Designing a nanobody against a mycobacterial enoyl-CoA hydratase/isomerase family protein

Target: MNSAEPKVRFTRDGPLGTVTLASPPLNLIGQQLISDLLAALGQVEAAEGLRALVLRGEGKVFSAGADVALFAGMTAHQLRPLIGSFLDLGHRIERLPYPTLAAVHGTCMAGGFELALFCDLIWAAEGTMLGLPETRLGIVPLAGGIERIATRAGLSRAREVALGAELHTAEEFAAWGVIARVLAADELHSAAVEFASRLAAGPTRAFAVVKELTRAYTAGGVAGADALLADAAVGLFDTEDARGGISSFLTSGPGHATFAGR

Starting nanobody, numbered sequentially along its chain: QVQLVETGGGLVQAGGSLRLSCAASGNNFNILEFGWYRQAPGKQRELVAAIDSLRSTKYADSVQGRFTISRDNAKNAVYLQMNSLTPEDTAVYFCNAEVIDYREFPKAKDYWGQGTQVTVSS

This is the structural model for those sequences.
């Protein structure tokens, strides 16, 4: 009987969505969690009016990574589509037209770290340990974690993390530019919701353009991002939020605009 | 490997206070949850208090309101402030840590301290 609760839940509070990993004790990424994550992302994509997303883990850790049993007995033919599905899920998260924040605690490693790296921002609780230890098994990170660390912290740091296969503190990853904030452990989740709620009340269309330009920068440098800028920016001037924001500034000065996400 | 060392036990009069400390030493691990357990003579070991990596706490009913668990994630240390002690609190107190050792990933494992005696006289 498959009436057990999903290992990944999607919930929402108005324009704020939350995706929660809920597979105790370690939120291991096995076949069922991947399936439930894909289903949750489908719900996110279909949800009208979302303007920000938080990704978090329930329980003692964010995620300790892949369930190693997932790979046992698999042929290359079976494994290739599984890897492809996880990468596809990552690309879908990265392309969401609103900000995404991973709030990580406890342990955030291997495939769990890669999942967090698909988000725009990573915030961590004090005491969180992160890393890509897959070479200890004779394999590599399978969901693009190495390159996502390299784009944030540089090639040398990404190689140290992946080749050294040690975990590092949240404070170290913050100093390297991978983690945006480190917070007191008992404040992480409330602070993440408060910040994401403020983003969800912001000019969503403008935030989507920020994400598009930074993604283009990653792919093609300053020149690549500049090539898209005029088209992306011009479209914003037809939005309610841009017209309302400019009008509010001209009539009432800064700080009075409200945004509908349109 | 991870080693847990408790300190702070001893003899105290009823109504008094003690503070237990436990520090984890070693490399390449993360502590998911700390716990304090106790075992009185002739009784089974019982949970007293636990605290996870987000500082969410739980307490045995018999100590609720009198004992406070806290942790310092940077030092890998856990503390138990025990107030309003009664003779029924007399026991050996054990530190427990649920740990991910990065060299054995992804696997959690429990570690235990040697225990420290707390004796509450009337």
């Amino acid at each position: 009987m498959n009436s057990a609760e999903p290992k990944v839940r999607f919930t929402r509070d108005g324009p704020l969505g939350t995706v929660t990993l809920a597979s105790p004790p370690l939120n291991l990424i096995g076949q069922q969690l991947i399936s439930d994550l894909l289903a949750a992302l489908g719900q996110v994509e279909a949800a009208e009016g979302l303007r920000a997303l938080v990704l978090r883990g329930e329980g003692k850790v964010f995620s300790a990574g892949a369930d190693v049993a997932l790979f046992a007995g698999m042929t290359a033919h079976q494994l290739r589509p599984l890897i492809g599905s996880f990468l596809d899920l990552g690309h879908r998260i990265e392309r969401l037209p609103y900000p995404t924040l991973a709030a990580v605690h406890g342990t955030c490693m291997a495939g769990g770290f890669e999942l967090a790296l698909f988000c725009d921002l990573i915030w961590a609780a004090e005491g969180t340990m992160l890393g890509l230890p897959e070479t200890r098994l004779g394999i590599v990170p399978l969901a693009g974690g190495i390159e996502r660390i390299a784009t944030r912290a540089g090639l040398s740091r990404a190689r140290e993390v992946a080749l050294g296969a040690e975990l590092h503190t949240a404070e170290e990853f913050a100093a390297w530019g991978v983690i945006a904030r480190v917070l007191a452990a008992d404040e992480l989740h409330s602070a993440a919701v408060e910040f994401a709620s403020r983003l969800a009340a912001g000019p969503t269309r403008a935030f989507a353009v920020v994400k598009e330009l930074t993604r283009a920068y990653t792919a093609g440098g300053v020149a690549g991002a500049d090539a898209l800028l005029a088209d992306a920016a011009v479209g914003l001037f037809d939005t309610e939020d841009a017209r309302g924001g400019i009008s509010s500034f001209l009539t009432s000065g800064p700080g009075h605009a409200t945004f509908a996400g349109r | 490997q991870v080693q847990l060392v408790e300190t702070g036990g001893g003899l105290v009069q009823a109504g008094g206070s003690l503070r237990l400390s436990c520090a984890a030493s070693g490399n390449n691990f993360n502590i998911l949850e700390f716990g304090w357990y106790r075992q009185a003579p002739g009784k089974q070991r019982e949970l007293v208090a636990a605290i996870d990596s987000l500082r969410s706490t739980k307490y045995a009913d018999s100590v609720q309101g009198r004992f406070t668990i806290s942790r310092d994630n940077a030092k890998n240390a856990v503390y138990l402030q025990m107030n309003s002690l009664t003779p029924e609190d007399t026991a050996v107190y054990f530190c427990n840590a649920e740990v991910i050792d990065y060299r054995e990933f992804p696997k959690a494992k429990d570690y235990w301290g040697q225990g420290t005696q707390v004796t509450v006289s009337s």

The structures and binding effects described here, however plausible, are computed predictions and have not been measured.

Candidate 1. How does the starting nanobody respond to L54A/Y102K, in CDR2 and CDR3? Result: predicted binding is greatly reduced. Originally, L54 rests against target H105 and H189, and Y102 against target L167. The candidate cannot be placed reliably on the target. Losing two nonpolar contact surfaces may be responsible, though neither replacement is tested alone.

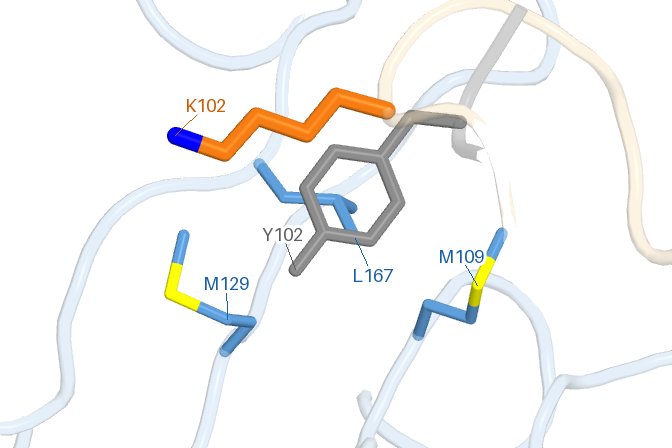
Y102K near target M109, M129 and L167, with the old side chain gray, the new one orange and target residues blue. Dashes in these pictures mark polar contacts in a single prediction; the discussion ignores those that don't recur across predictions.

Candidate 2. What about N28H/Y102W, which places a histidine in CDR1 and a larger aromatic in CDR3? Result: it outperforms the starting design in silico. N28 only grazes target E166, whereas H28 hydrogen-bonds to it. W102 keeps the contact with target L167 and adds M109, plausibly because its broad ring covers more nonpolar surface. Either could help, and the pair is carried forward as the parent, the best design so far.

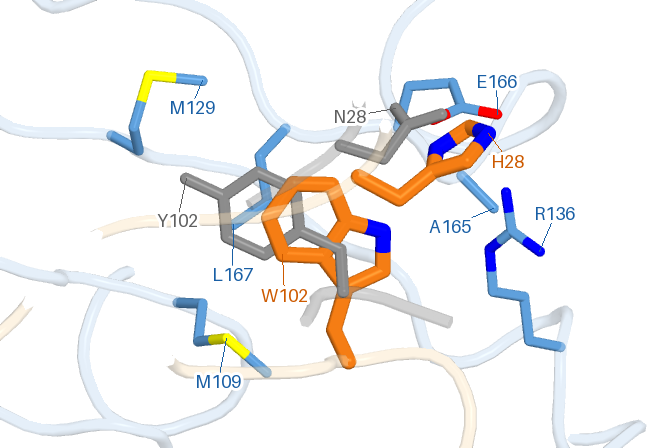
Y102W and N28H with target M109, M129, R136, E166 and L167.

Candidate 3. What follows from H28Y/P106L, enlarging a side chain in each of those loops? Result: the calculation disfavors it. Y28 touches target E166 without the histidine's hydrogen bond. In CDR3, L106 trades proline's contact with target L28 for M109, while neighboring F105 loses target M109 and P133, suggesting that the leucine disturbs the loop's fit.

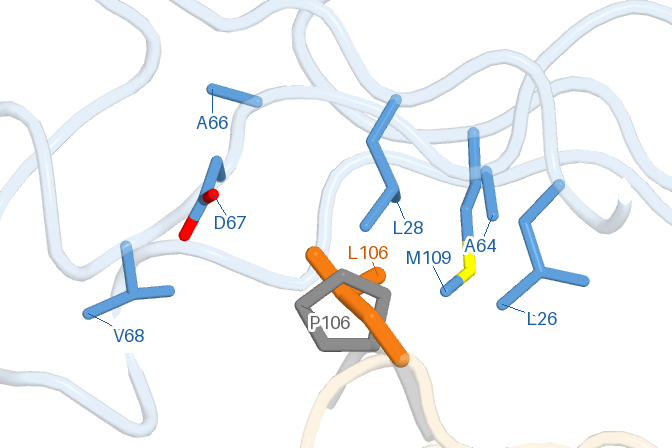
P106L among target L26, L28, V68 and M109.

Candidate 4. How does S53E/W102I fare, with an acid in CDR2 and a branched aliphatic in CDR3? Result: it is a far poorer predicted binder. The parent's S53 hydrogen-bonds to the backbone of target K60, and W102 lies against target M109 and L167. No dependable pose emerges for the candidate, so the cause is uncertain, but glutamate may be too long and isoleucine too small.

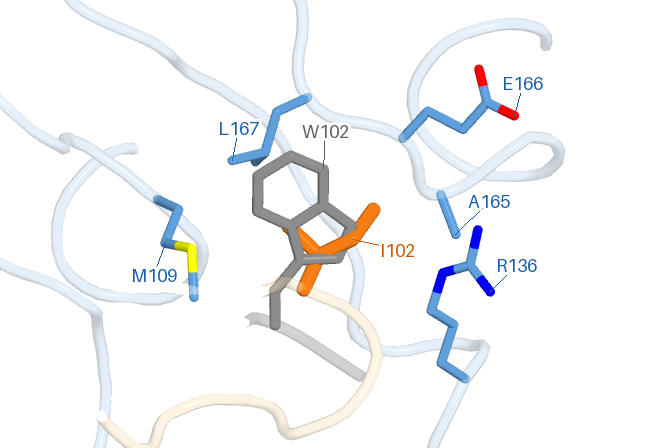
W102I beside target M109, E166 and L167.

Candidate 5. What does moving a single methyl branch in CDR1, through L32I, do? Result: predicted binding is improved. Both isomers touch target K60 and V61, so the direct contacts do not explain the gain. Elsewhere, W102 gains a hydrogen bond to target E166 and R55 a contact with target D186, while N30 loses its bond to the target G106 backbone. This candidate becomes the parent.

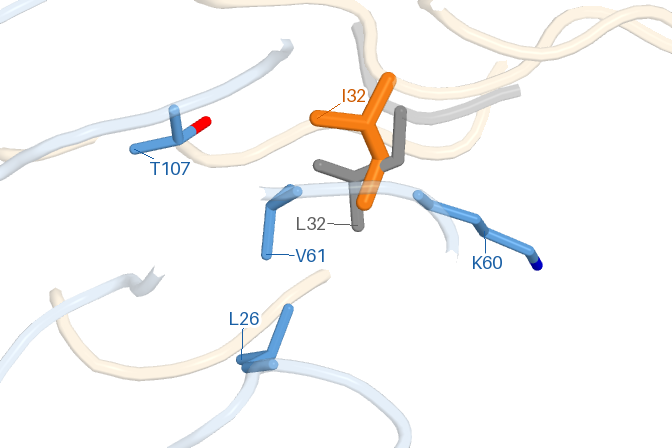
L32I with target L26, K60, V61 and T107.

Candidate 6. What happens when D52A/L54V shortens two CDR2 side chains? Result: the candidate underperforms the parent in silico. D52 only brushes target K60, and A52 has no lasting contact. V54 keeps target H105 but exchanges H189 for A185, and I32 loses its contact with target K60. Valine may be too short to span both histidines, although D52A could also contribute.

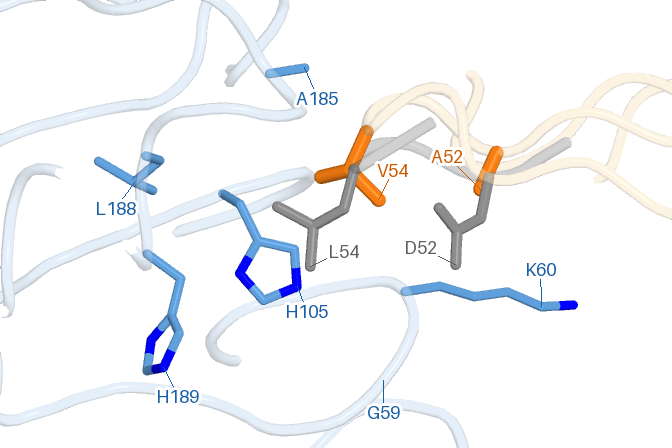
L54V and D52A near target K60, H105, A185 and H189.

Candidate 7. And if L54W/R55Y gives CDR2 two aromatic rings? Result: it is strongly disfavored by the calculation. W54 hydrogen-bonds to target H105 and the G59 backbone and reaches L188, but gives up leucine's contact with H189. Y55 keeps target A185 while losing arginine's salt bridge to E126 and contact with D186. The rings may be too bulky for this patch.

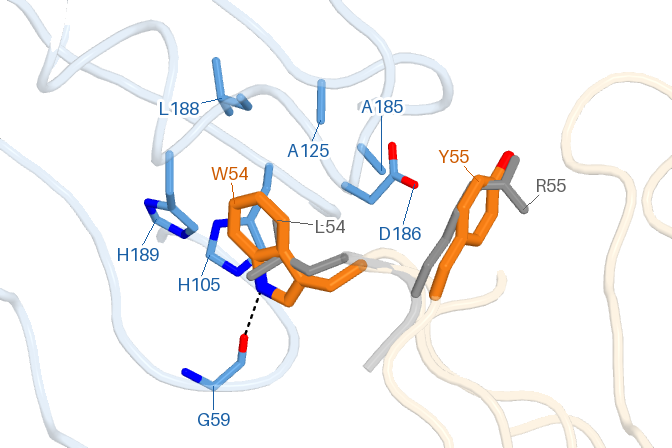
L54W and R55Y with target G59, H105, A185, L188 and H189.

Candidate 8. How does L54E do, setting an acid beside the target's histidines? Result: predicted binding falls sharply. E54 hydrogen-bonds to both target H105 and H189, yet retains close packing only with H105. This single replacement suggests that the new bonds cannot repay the cost of stripping water from a charged group and losing leucine's nonpolar surface.

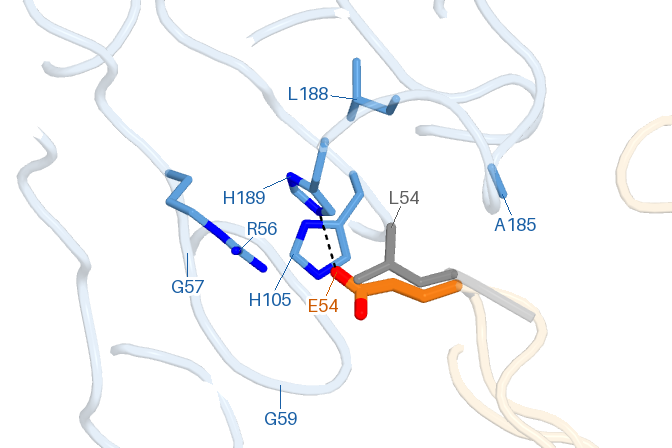
L54E near target H105, A185, L188 and H189.

Candidate 9. What comes of the polar replacements N30T/D52N in CDR1 and CDR2? Result: this is a poorer predicted binder. T30 keeps asparagine's contact with target M129 but not its hydrogen bond to T107, perhaps for lack of reach. N52 loses aspartate's faint touch on target K60. Binder R103 gains a salt bridge to target E166, while W102 loses its hydrogen bond there.

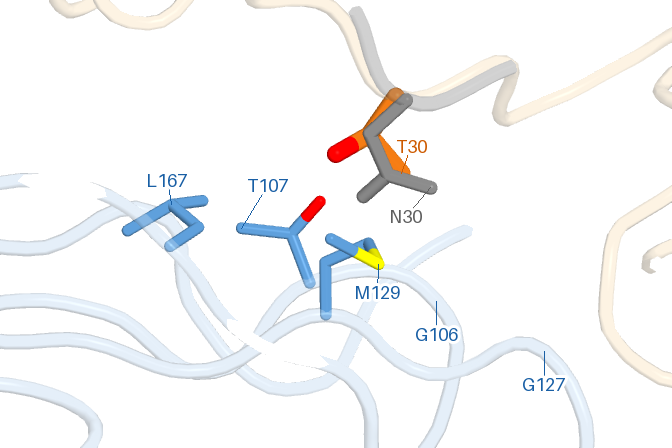
N30T beside target G106, T107 and M129.

Candidate 10. How do the more hydrophobic side chains of H28F/A108L perform? Result: the pair underperforms in silico. In CDR3, L108 settles against target P25 and L26, where alanine only skims L26. F28, however, cannot hydrogen-bond to target E166. W102 also loses its bond to E166, and F105 its contact with target P133. These losses may outweigh the added packing.

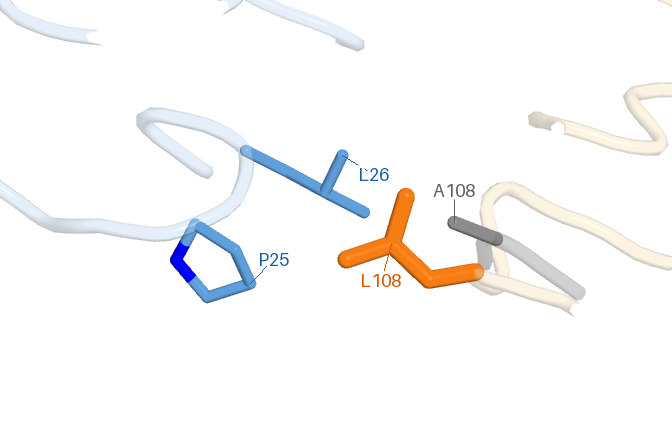
A108L next to target P25 and L26.

Candidate 11. What is the effect of trimming CDR3 with E98G/F105L? Result: predicted binding is reduced. Glycine removes the salt bridge from E98 to target K60. F105 lies against target M109, P133 and L137, whereas L105 contacts only V68. Both a charge pair and a broad hydrophobic contact disappear, and their separate costs are unknown.

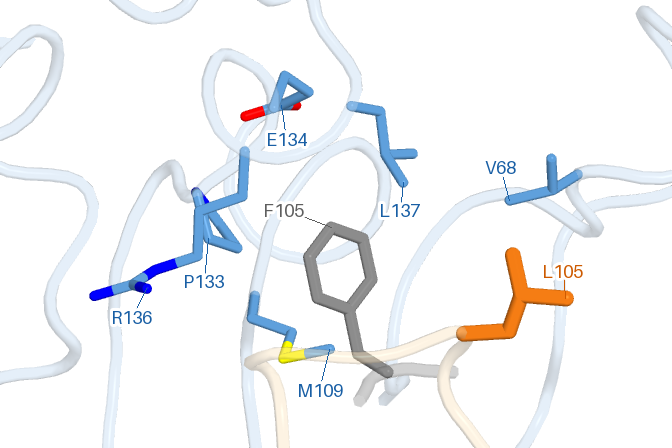
F105L among target V68, M109, P133 and L137.

Candidate 12. What do alanines in CDR2 and CDR3, R55A/P106A, bring? Result: the calculation favors them. A55 keeps target D186 but loses A185 and the salt bridge to E126, while A106 keeps target L28 and loses V68. Meanwhile, N30 regains its bond to the target G106 backbone and F105 reaches target R136. Smaller side chains may let the loops settle better, though neither replacement can be credited alone. Both enter the parent.

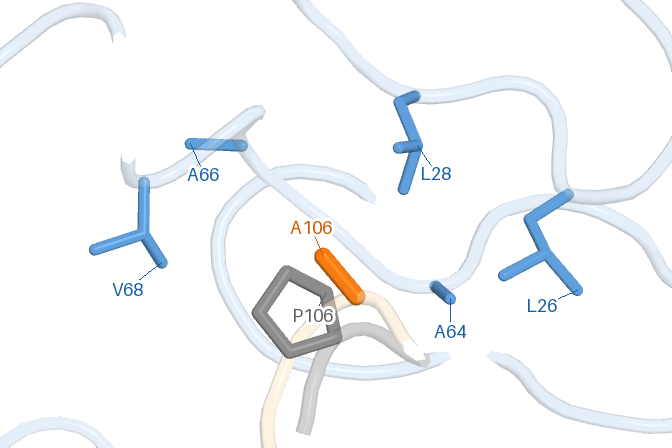
P106A with target L26, L28, A66 and V68.

Candidate 13. How does I32T compare, keeping the branch but adding a hydroxyl? Result: it underperforms by a wide margin in silico. T32 still touches target V61 but loses K60, and H28 loses its bond to target E166. Valine and the hydrocarbon stem of lysine probably prefer a larger, wholly nonpolar partner.

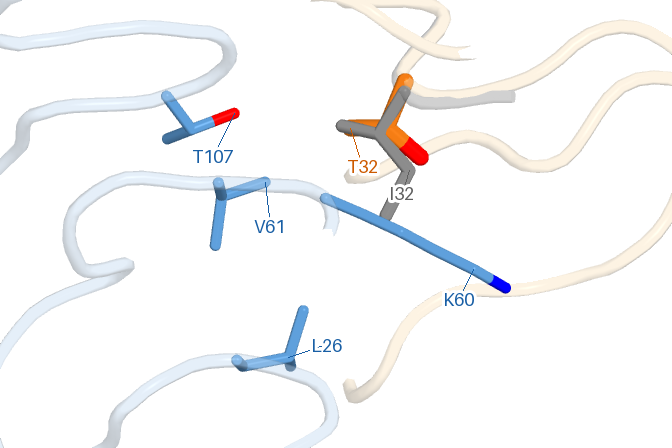
I32T near target L26, K60, V61 and T107.

Candidate 14. What does S53L do in CDR2? Result: predicted binding is much reduced. Leucine contacts target G106 and G127 but cannot make serine's hydrogen bond to the K60 backbone. The contacts of H28 with target E166 and of framework N73 with target G127 also change for the worse, losing a hydrogen bond and packing respectively. The site seems to need something small and polar.

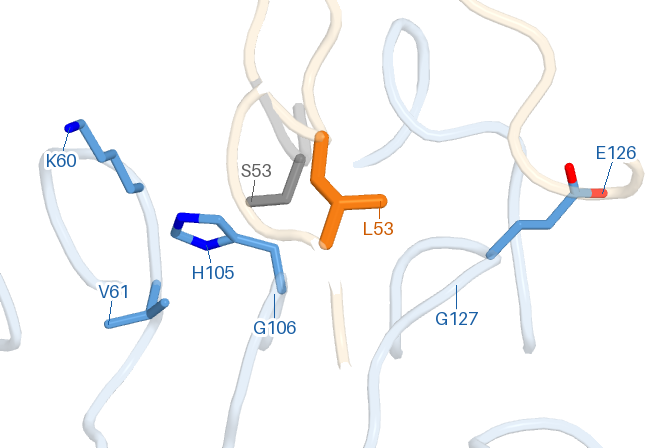
S53L with target K60, H105, G106 and G127.

Candidate 15. How does I32L/L54K fare, restoring a leucine in CDR1 and putting a positive charge in CDR2? Result: it is a much poorer predicted binder. L32 retains target K60 and V61. K54 keeps target H105 and bonds to the G57 backbone, but loses H189 and approaches the positive R56. Repulsion may contribute, though candidate 5 already shows leucine to be less favored at binder position 32.

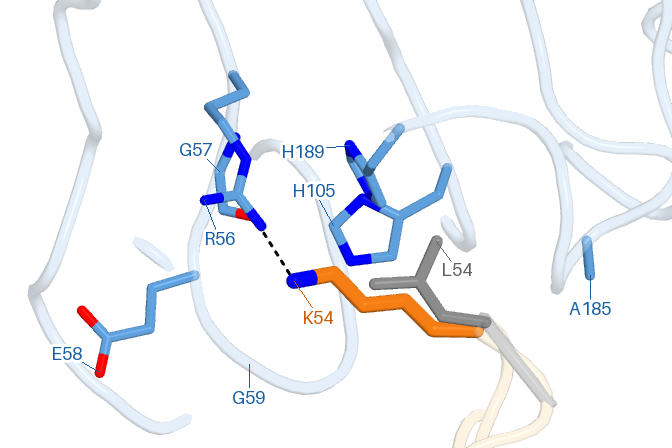
L54K near target R56, G57, H105 and H189.

The best design is candidate 12, carrying N28H/L32I/R55A/Y102W/P106A. It is a far better predicted binder than the start, with a confidently modelled interface.

Final nanobody: QVQLVETGGGLVQAGGSLRLSCAASGNHFNIIEFGWYRQAPGKQRELVAAIDSLASTKYADSVQGRFTISRDNAKNAVYLQMNSLTPEDTAVYFCNAEVIDWREFAKAKDYWGQGTQVTVSS

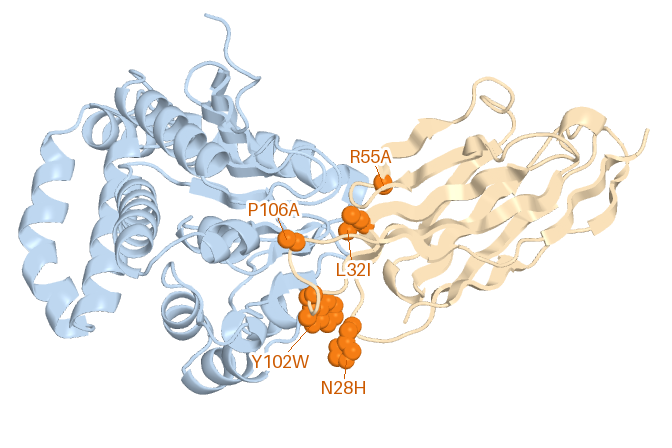
The final complex, with the target pale blue, the binder pale orange and side chains that differ from the start as orange spheres.

The predictions favor well-fitted nonpolar side chains supported by specific polar contacts. Single replacements give the clearest guidance: isoleucine at binder position 32 against target K60 and V61, serine at 53 for the K60 backbone, and leucine at 54 against H105 and H189. Evidence from paired replacements supports the aromatics W102, over target M109, M129 and L167, and F105, near target P133 and L137. It also supports H28 bonding to target E166, N30 bonding to target T107, E98 pairing with target K60, and alanines at binder positions 55 and 106. Binder E33 at target K60 and I100 at target L26 and T107 contribute contacts but remain untested.

The calculations argue against charge at binder position 54, bulk at 53 and a small polar residue at 32, and less directly against shrinking the CDR3 aromatics or enlarging 106. Extra hydrogen bonds do not ensure better predicted binding when they displace good packing.